Side-chain replacements in a minibinder against a nitrate reductase chaperone

The target was a bacterial nitrate reductase molybdenum cofactor assembly chaperone.

Target sequence: MAAALEDLKRFGPLLRYPAPGSAQAVQRALAVVAPQSLAARELAALSEFLDGKDLYTLEEEYTRTFDINPVVTLDVGFQLFGLAYKRGEFLVKMRQALARCGMEQGTELADYLPTLLELAAALPADEGLALVEECIAPAVKRMAAGLPEKAGGFAHGLKALHAHLAANWGCSDIADPDLRDEAHDITEGYEYSPGDLDDLRLGVNRHV

Starting binder sequence: SLFELLRERIEFLIDKFRNSNPDSKVEFSLREEDGKFFVDLKVESKDLEAAEKLLKRIEFLVRYFEEMEEEAQR

The predicted pose of the binder on its target:
Amino acid sequence: MAAALEDLKRFGPLLRYPAPGSAQAVQRALAVVAPQSLAARELAALSEFLDGKDLYTLEEEYTRTFDINPVVTLDVGFQLFGLAYKRGEFLVKMRQALARCGMEQGTELADYLPTLLELAAALPADEGLALVEECIAPAVKRMAAGLPEKAGGFAHGLKALHAHLAANWGCSDIADPDLRDEAHDITEGYEYSPGDLDDLRLGVNRHV
Amino acid sequence: SLFELLRERIEFLIDKFRNSNPDSKVEFSLREEDGKFFVDLKVESKDLEAAEKLLKRIEFLVRYFEEMEEEAQR
């Protein structure tokens, strides 16, 4: 359990905003996936994508992958609950858990996927496992399903994480959000509905 | 519209920045003229690296949405 959560944590750096050292992060993740697995193939593709690119190019590609369409943003609470009130409650719970573990939130909201991967490894094992099975895995499934067919190379990192979760936690069938979510499919609800962001007032928009 | 979507994405990034930089000041406006987007953004922050990252991400979004707008006009 604890070792599995530590292995899963290695996928976090692959999904953070680009910084020097990304190639080493891919190699660390490759070390914990089965050779010839789907996850290994996605990580190899990510490694090829990163090779030879400067930081400015990587930053632009990250933005193209994760900052344009909210369906593929790495905000776990958004994937689980959309813009509903429950996301606000989730953010509060995640901030409290981060504080209990002495972890910093950084420049992203408390439900940012790389942060929650670290949190899962820092929590007591039963809580970390529950966070993965009930929150992280279902959200990653939705994120991966929302990727454009021609999404940039950072999409390989998300696909690798999804494949690893599916192989090790059987998460691909955990909770279909459309069946248990009060909101519509996030993709359909995003069709230029500014009011949908009002439920995310925890620093999203101070003046509307 | 692409304008409203762009505004929402920028506001989302700004709100994330404010959450982690509560003493910062951010002034933002967006206009559209002749299929081009004009952004006025002023950031006062003790964390210059975070501010530069915010400005860079917004710049990338604007260029992307301008490209989408231009393609829609072809």

All structures and changes in binding described here were predicted by computation, and none was measured.

The first mutant combined Lys56 to Glu with Leu61 to Ala, both in the binder's second helix. Lys56 had formed a salt bridge with the target's Glu59, and Leu61 had packed against its Thr63, Asp67 and Ile68. Predicted binding was weaker than for the starting design, which remained the parent. The mutant could not be placed reliably on the target. Facing an acid with another acid and shortening a packed leucine were both plausible causes.

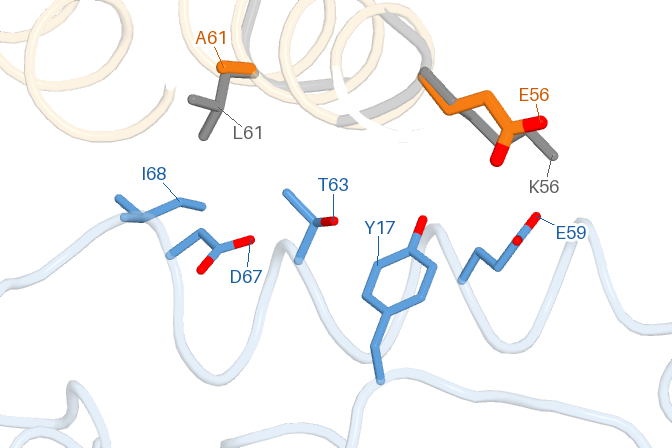
Lys56 to Glu and Leu61 to Ala, overlaid on the parent's pose near the target's Glu59, Thr63, Asp67 and Ile68, with old side chains gray, new ones orange and target residues blue. Here and below, any dashes link polar atoms that lie close in one sampled model; some don't hold up in repeat predictions, and the text doesn't count them.

Next came Leu13 to His in the first helix, with Arg57 to Tyr in the second. Leu13 had only grazed the target's Asp67, whereas Arg57 had lain against its Tyr17 and paired with Asp67 and Glu108. The pair weakened predicted binding and was dropped. No dependable pose emerged. Losing a positive charge between acidic groups probably hurt, though the histidine may have contributed.

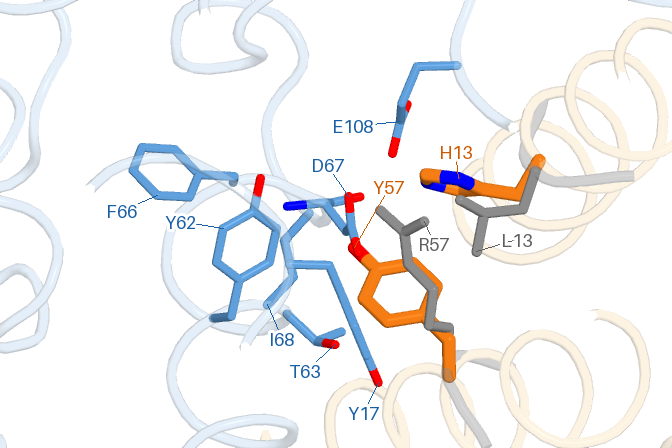
Arg57 to Tyr and Leu13 to His, overlaid on the parent's pose near the target's Tyr17, Asp67 and Glu108.

Glu8 to Met altered a first-helix residue that had rested on the target's Leu197. Predicted binding was essentially unchanged, and the parent stayed. In a shifted pose, the methionine lay against the target's Glu191 and Tyr192, apparently trading one contact patch for another of similar value.

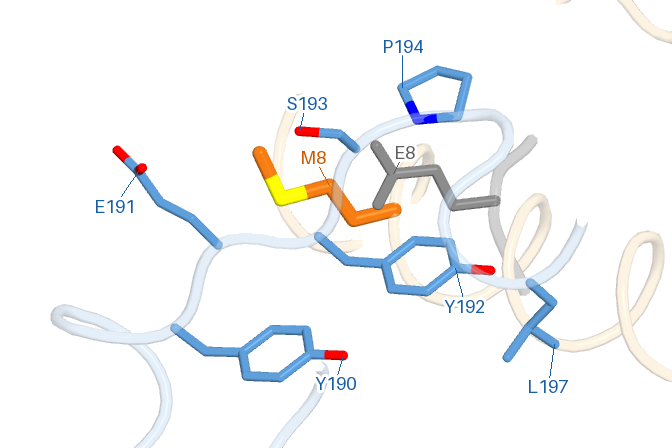
Glu8 to Met, with the target's Glu191, Tyr192 and Leu197.

Leu5 to Lys was then paired with Arg57 to Leu. Leu5, in the first helix, had packed on the target's Tyr190, and Arg57 still held the salt bridges to Asp67 and Glu108. This mutant was predicted to bind more weakly and was discarded. Its position on the target was again uncertain. The result fitted a need for positive charge at position 57, but putting a charge in place of the packed Leu5 could also have explained it.

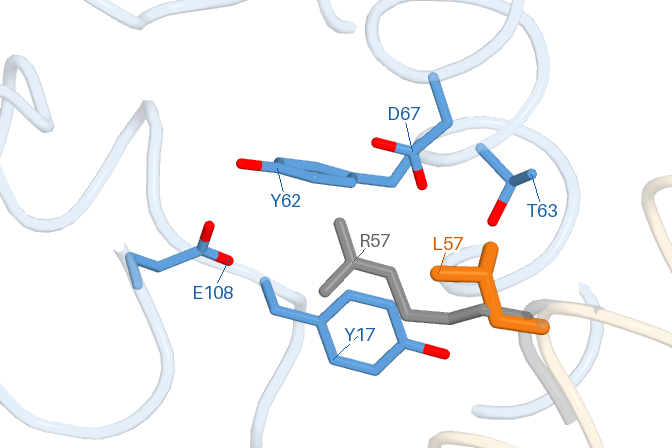
Arg57 to Leu, overlaid on the parent's pose near the target's Tyr17, Asp67 and Glu108.

Lys53 to Leu replaced a second-helix residue that had touched the target's Tyr17 and hydrogen-bonded to its Thr107. Predicted binding stayed about level, so the lysine was retained. Leucine kept the Tyr17 contact without the hydrogen bond, suggesting that the nonpolar part of lysine had done much of the work.

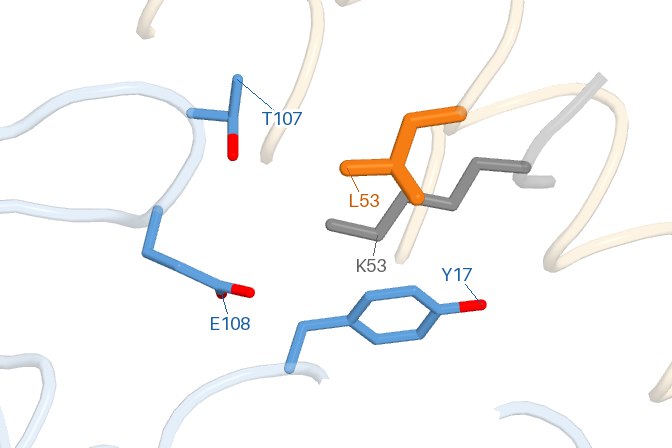
Lys53 to Leu, with the target's Tyr17, Thr107 and Glu108.

The next mutant carried Ser1 to Gly and Leu61 to Ile. Ser1, at the binder's tip, had made no lasting target contact, while Leu61 had sat on the target's Thr63, Asp67 and Ile68. Predicted binding was stronger, and this became the parent. Isoleucine touched the same residues and glycine stayed clear of the target, so the contacts did not explain the gain. The differently branched side chain may have fitted better, but it was not tested alone.

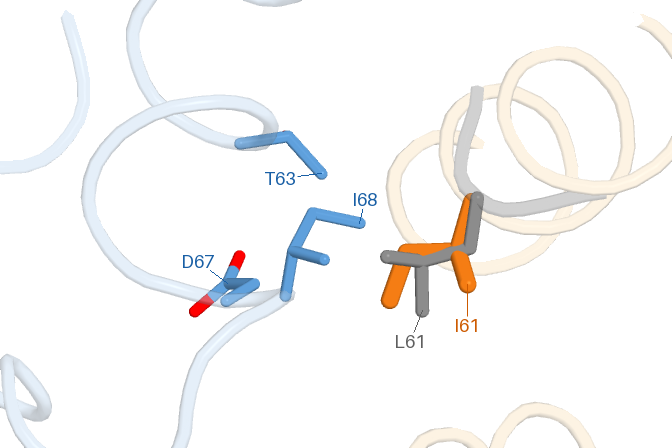
Leu61 to Ile, with the target's Thr63, Asp67 and Ile68.

Arg57 to Lys returned to the binder residue wedged among the target's Tyr17, Asp67 and Glu108. It strengthened predicted binding and was carried forward. Lysine preserved the salt bridges and the Tyr17 contact, and in an adjusted pose it also packed against the target's Thr63 and Asp67. The site seemed to favor a positive charge on a slimmer side chain, consistent with the losses in the tyrosine and leucine mutants.

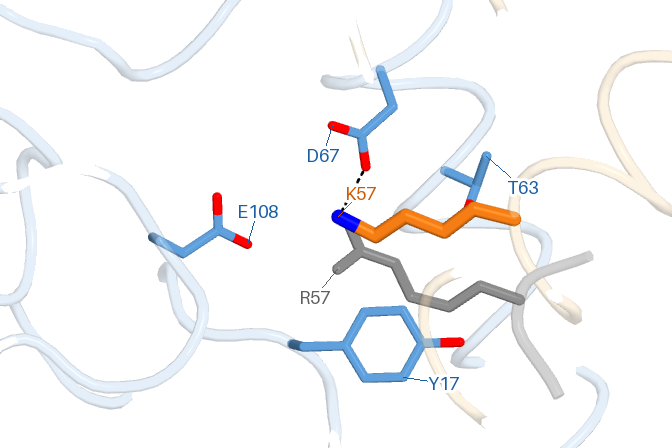
Arg57 to Lys, with the target's Tyr17, Thr63, Asp67 and Glu108.

Glu11 to Phe changed a first-helix position that had no persistent contact with the target. The result was stronger predicted binding and a new parent. The pose moved, and the ring settled against Leu197 in the target's C-terminal stretch. Covering that hydrophobic side chain probably helped, as might removing an acid near a generally acidic partner.

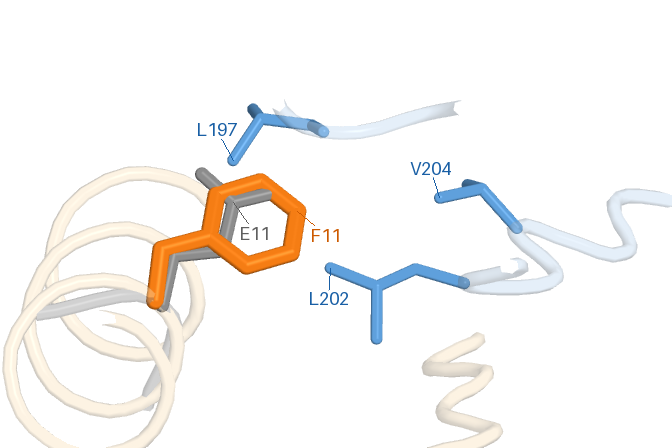
Glu11 to Phe, with the parent overlaid on the new pose near the target's Leu197, Leu202 and Val204.

Ser20 to Gln, in the first helix, was tried with Phe28 to Trp, in the first strand. Ser20 had brushed the target loop running from Gln105 to Leu109, and Phe28 had packed on the target's Leu202. Predicted binding fell, and neither was kept. Glutamine hydrogen-bonded to the target's Gln105 and the backbone of Gly106, but tryptophan made no stable target contact. Lost packing at position 28 may have outweighed the new bonds, although the effects could not be separated.

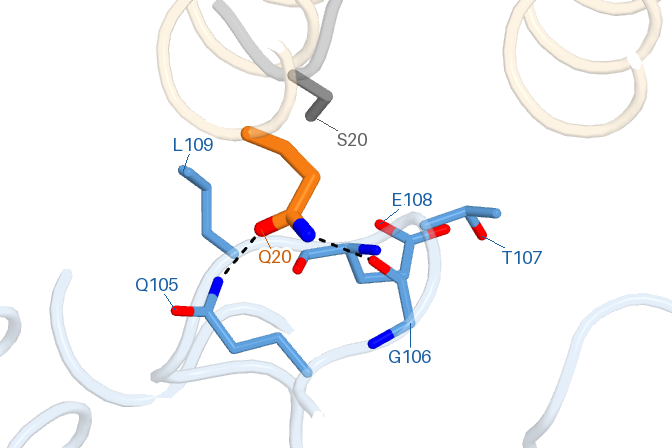
Ser20 to Gln, with the target's Gln105, Gly106 and Thr107.

Arg9 to Lys involved a first-helix residue that had lain across the target's Ile68 and Pro70. Predicted binding was much weaker, so arginine stayed. Lysine touched the same residues and even hydrogen-bonded to the Ile68 backbone, while the pose shifted and the binder's Ile61 lost touch with the target's Asp67. These modest differences hardly accounted for so large a drop. Arginine's broad, flat guanidinium group may have suited this surface in a way that charge alone could not.

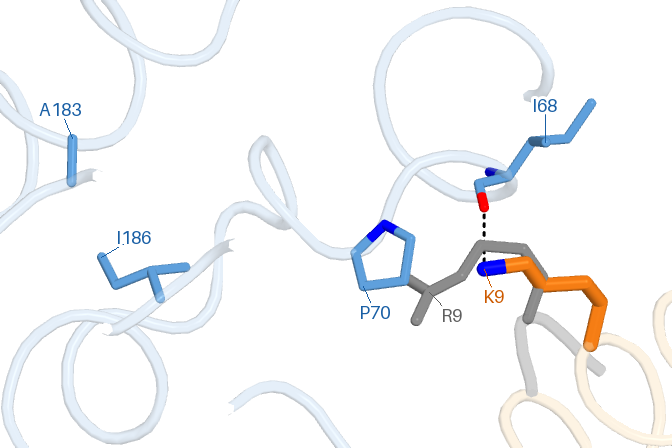
Arg9 to Lys, with the target's Ile68 and Pro70.

Lys16 to Arg was combined with Glu27 to Gln. From the first helix, Lys16 had formed salt bridges with the target's Asp67, Asp75 and Glu108 and packed on its Leu109. Glu27, on the first strand, had just reached the target's Arg201 and Leu202. Weaker predicted binding left the parent in place. Arginine kept all of lysine's partners, and glutamine lightly touched the target's Asp199 and Leu200, so the contacts offered no clear cause.

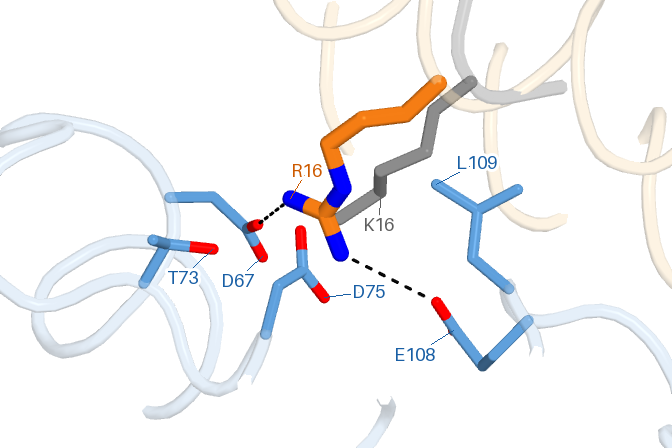
Lys16 to Arg, with the target's Asp67, Asp75, Glu108 and Leu109.

Ser29 to Thr concerned a first-strand residue with no steady hold on the target. It made no appreciable difference to predicted binding and was not adopted. Threonine also stayed out of contact, which probably explained the indifference.

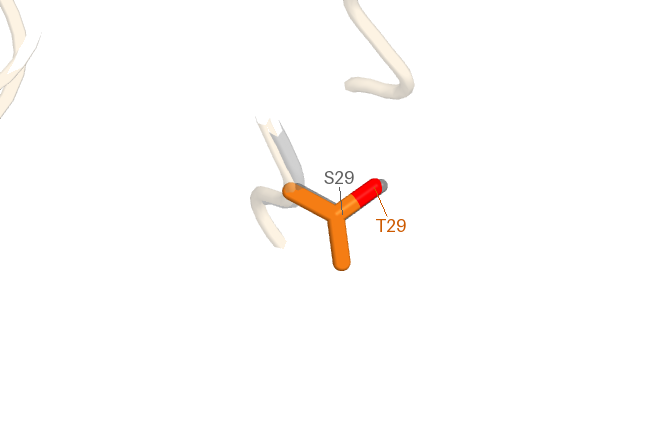
Ser29 to Thr, with the parent overlaid on the new pose and no target residue near enough to draw.

The same binder position was changed again, Ser29 to Arg, together with Ala50 to Gly in the second helix. Ala50 had packed against the target's Thr107. Predicted binding was much as before, and the parent was retained. Arginine found no partner, and glycine barely met Thr107, suggesting that alanine's methyl contact was a minor one.

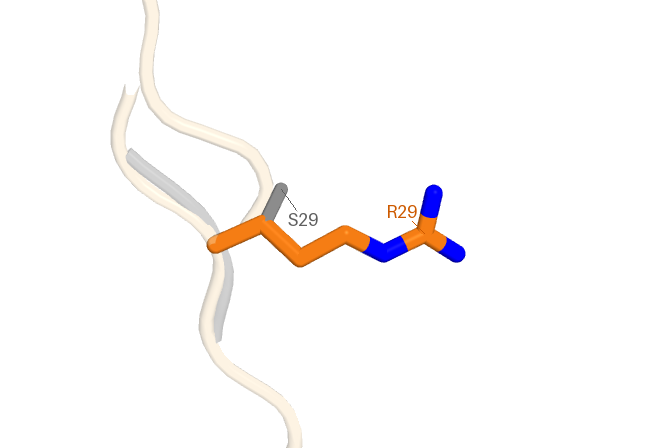
Ser29 to Arg, with the parent overlaid on the new pose and no target residue within drawing range.

Ser20 to Lys was paired with Lys53 to Ile. Ser20 had skimmed the target's Gln105 to Leu109 loop, while in this parent Lys53 had touched the target's Tyr17, hydrogen-bonded to Thr107 and formed a salt bridge with Glu108. Predicted binding grew stronger, and both were carried forward. Lys20 stretched along the loop, packing on Gln105, Thr107, Glu108 and Leu109 and hydrogen-bonding to the Gly106 backbone. Ile53 packed on Tyr17 and Thr107, and the shifted pose let the binder's Glu8 pair with the target's Arg206. Fuller coverage of the loop was a likely reason, though neither replacement could be credited alone.

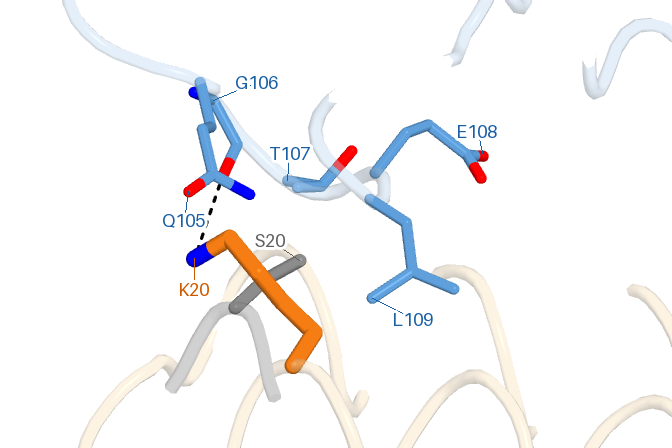
Ser20 to Lys, with the target's Gln105, Gly106, Thr107, Glu108 and Leu109.

Ile14 to Leu and Asn19 to Leu both lay in the first helix. Ile14 had made no regular target contact, and Asn19 had rested on the target's Leu109. This pair gave stronger predicted binding and became the parent. Leu14 remained off the interface, while Leu19 gave Leu109 a hydrophobic partner. As the pose adjusted, the binder's Glu59 and Phe60 engaged the target's Tyr56. Better nonpolar packing may have helped, as may leucine's greater helix propensity at either position.

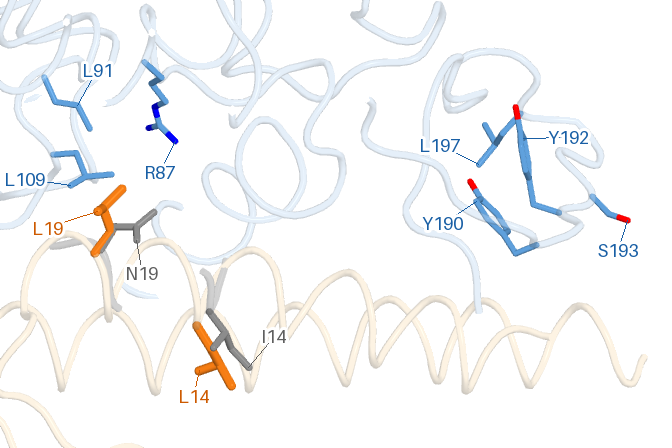
Asn19 to Leu and Ile14 to Leu, with target residues including Leu91, Leu109 and Leu197.

Phe11 to Leu was tested with Ile61 to Val. By then Phe11 only grazed the target's Arg206, while Ile61 packed on its Thr63 and Ile68. Predicted binding was about the same, and the parent stood. Leu11 packed against the target's Tyr192 and Leu197, whereas the shorter Val61 made only glancing contacts. A gain and a loss may have cancelled, or neither may have mattered much.

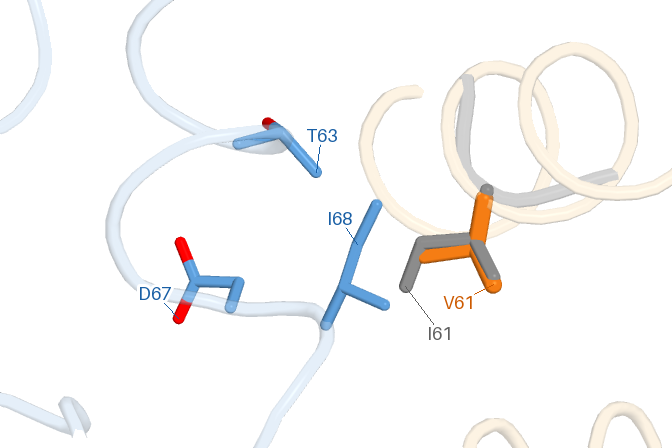
Ile61 to Val, with the parent overlaid on the new pose near the target's Thr63, Asp67 and Ile68.

The best design overall therefore carried Gly1, Phe11, Leu14, Leu19, Lys20, Ile53, Lys57 and Ile61. Its predicted binding was much stronger than the starting design's, and its interface was modelled with confidence.

Final binder sequence: GLFELLRERIFFLLDKFRLKNPDSKVEFSLREEDGKFFVDLKVESKDLEAAEILLKKIEFIVRYFEEMEEEAQR

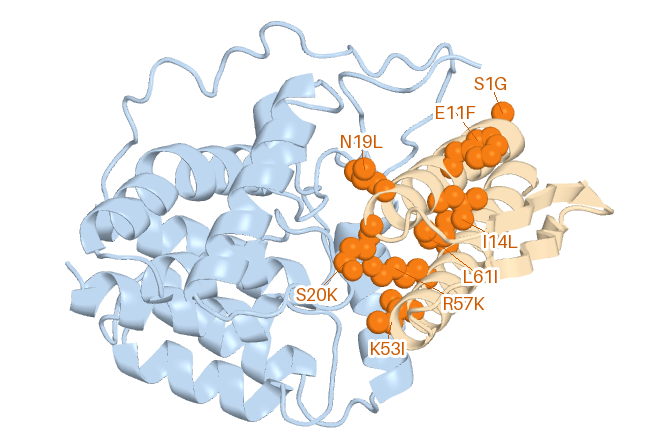
The whole final complex, with the target pale blue, the binder pale orange and the side chains that differ from the start as orange spheres.

The predictions favored a binder that met the target's acidic cluster of Asp67, Asp75 and Glu108 with lysines at positions 16 and 57, and laid an arginine from position 9 across the target's Ile68 and Pro70. Around these, they favored nonpolar packing: the binder's Leu19 on Leu109, Ile53 on Tyr17 and Ile61 on Thr63 and Ile68, with the long Lys20 along the target's Gln105 to Leu109 loop. Position 11 did better with a hydrophobic side chain than with an acid, and position 29 mattered little. The binder's Phe12, Phe60, Tyr64 and Phe65 also packed on the target in the model, but were never varied.

The clearest thing to avoid was treating arginine and lysine as interchangeable, since position 9 strongly preferred the former and position 57 preferred the latter. On the less certain evidence of paired replacements, the predictions also argued against an uncharged residue at 57, an acid at 56, alanine at 61 and tryptophan at 28.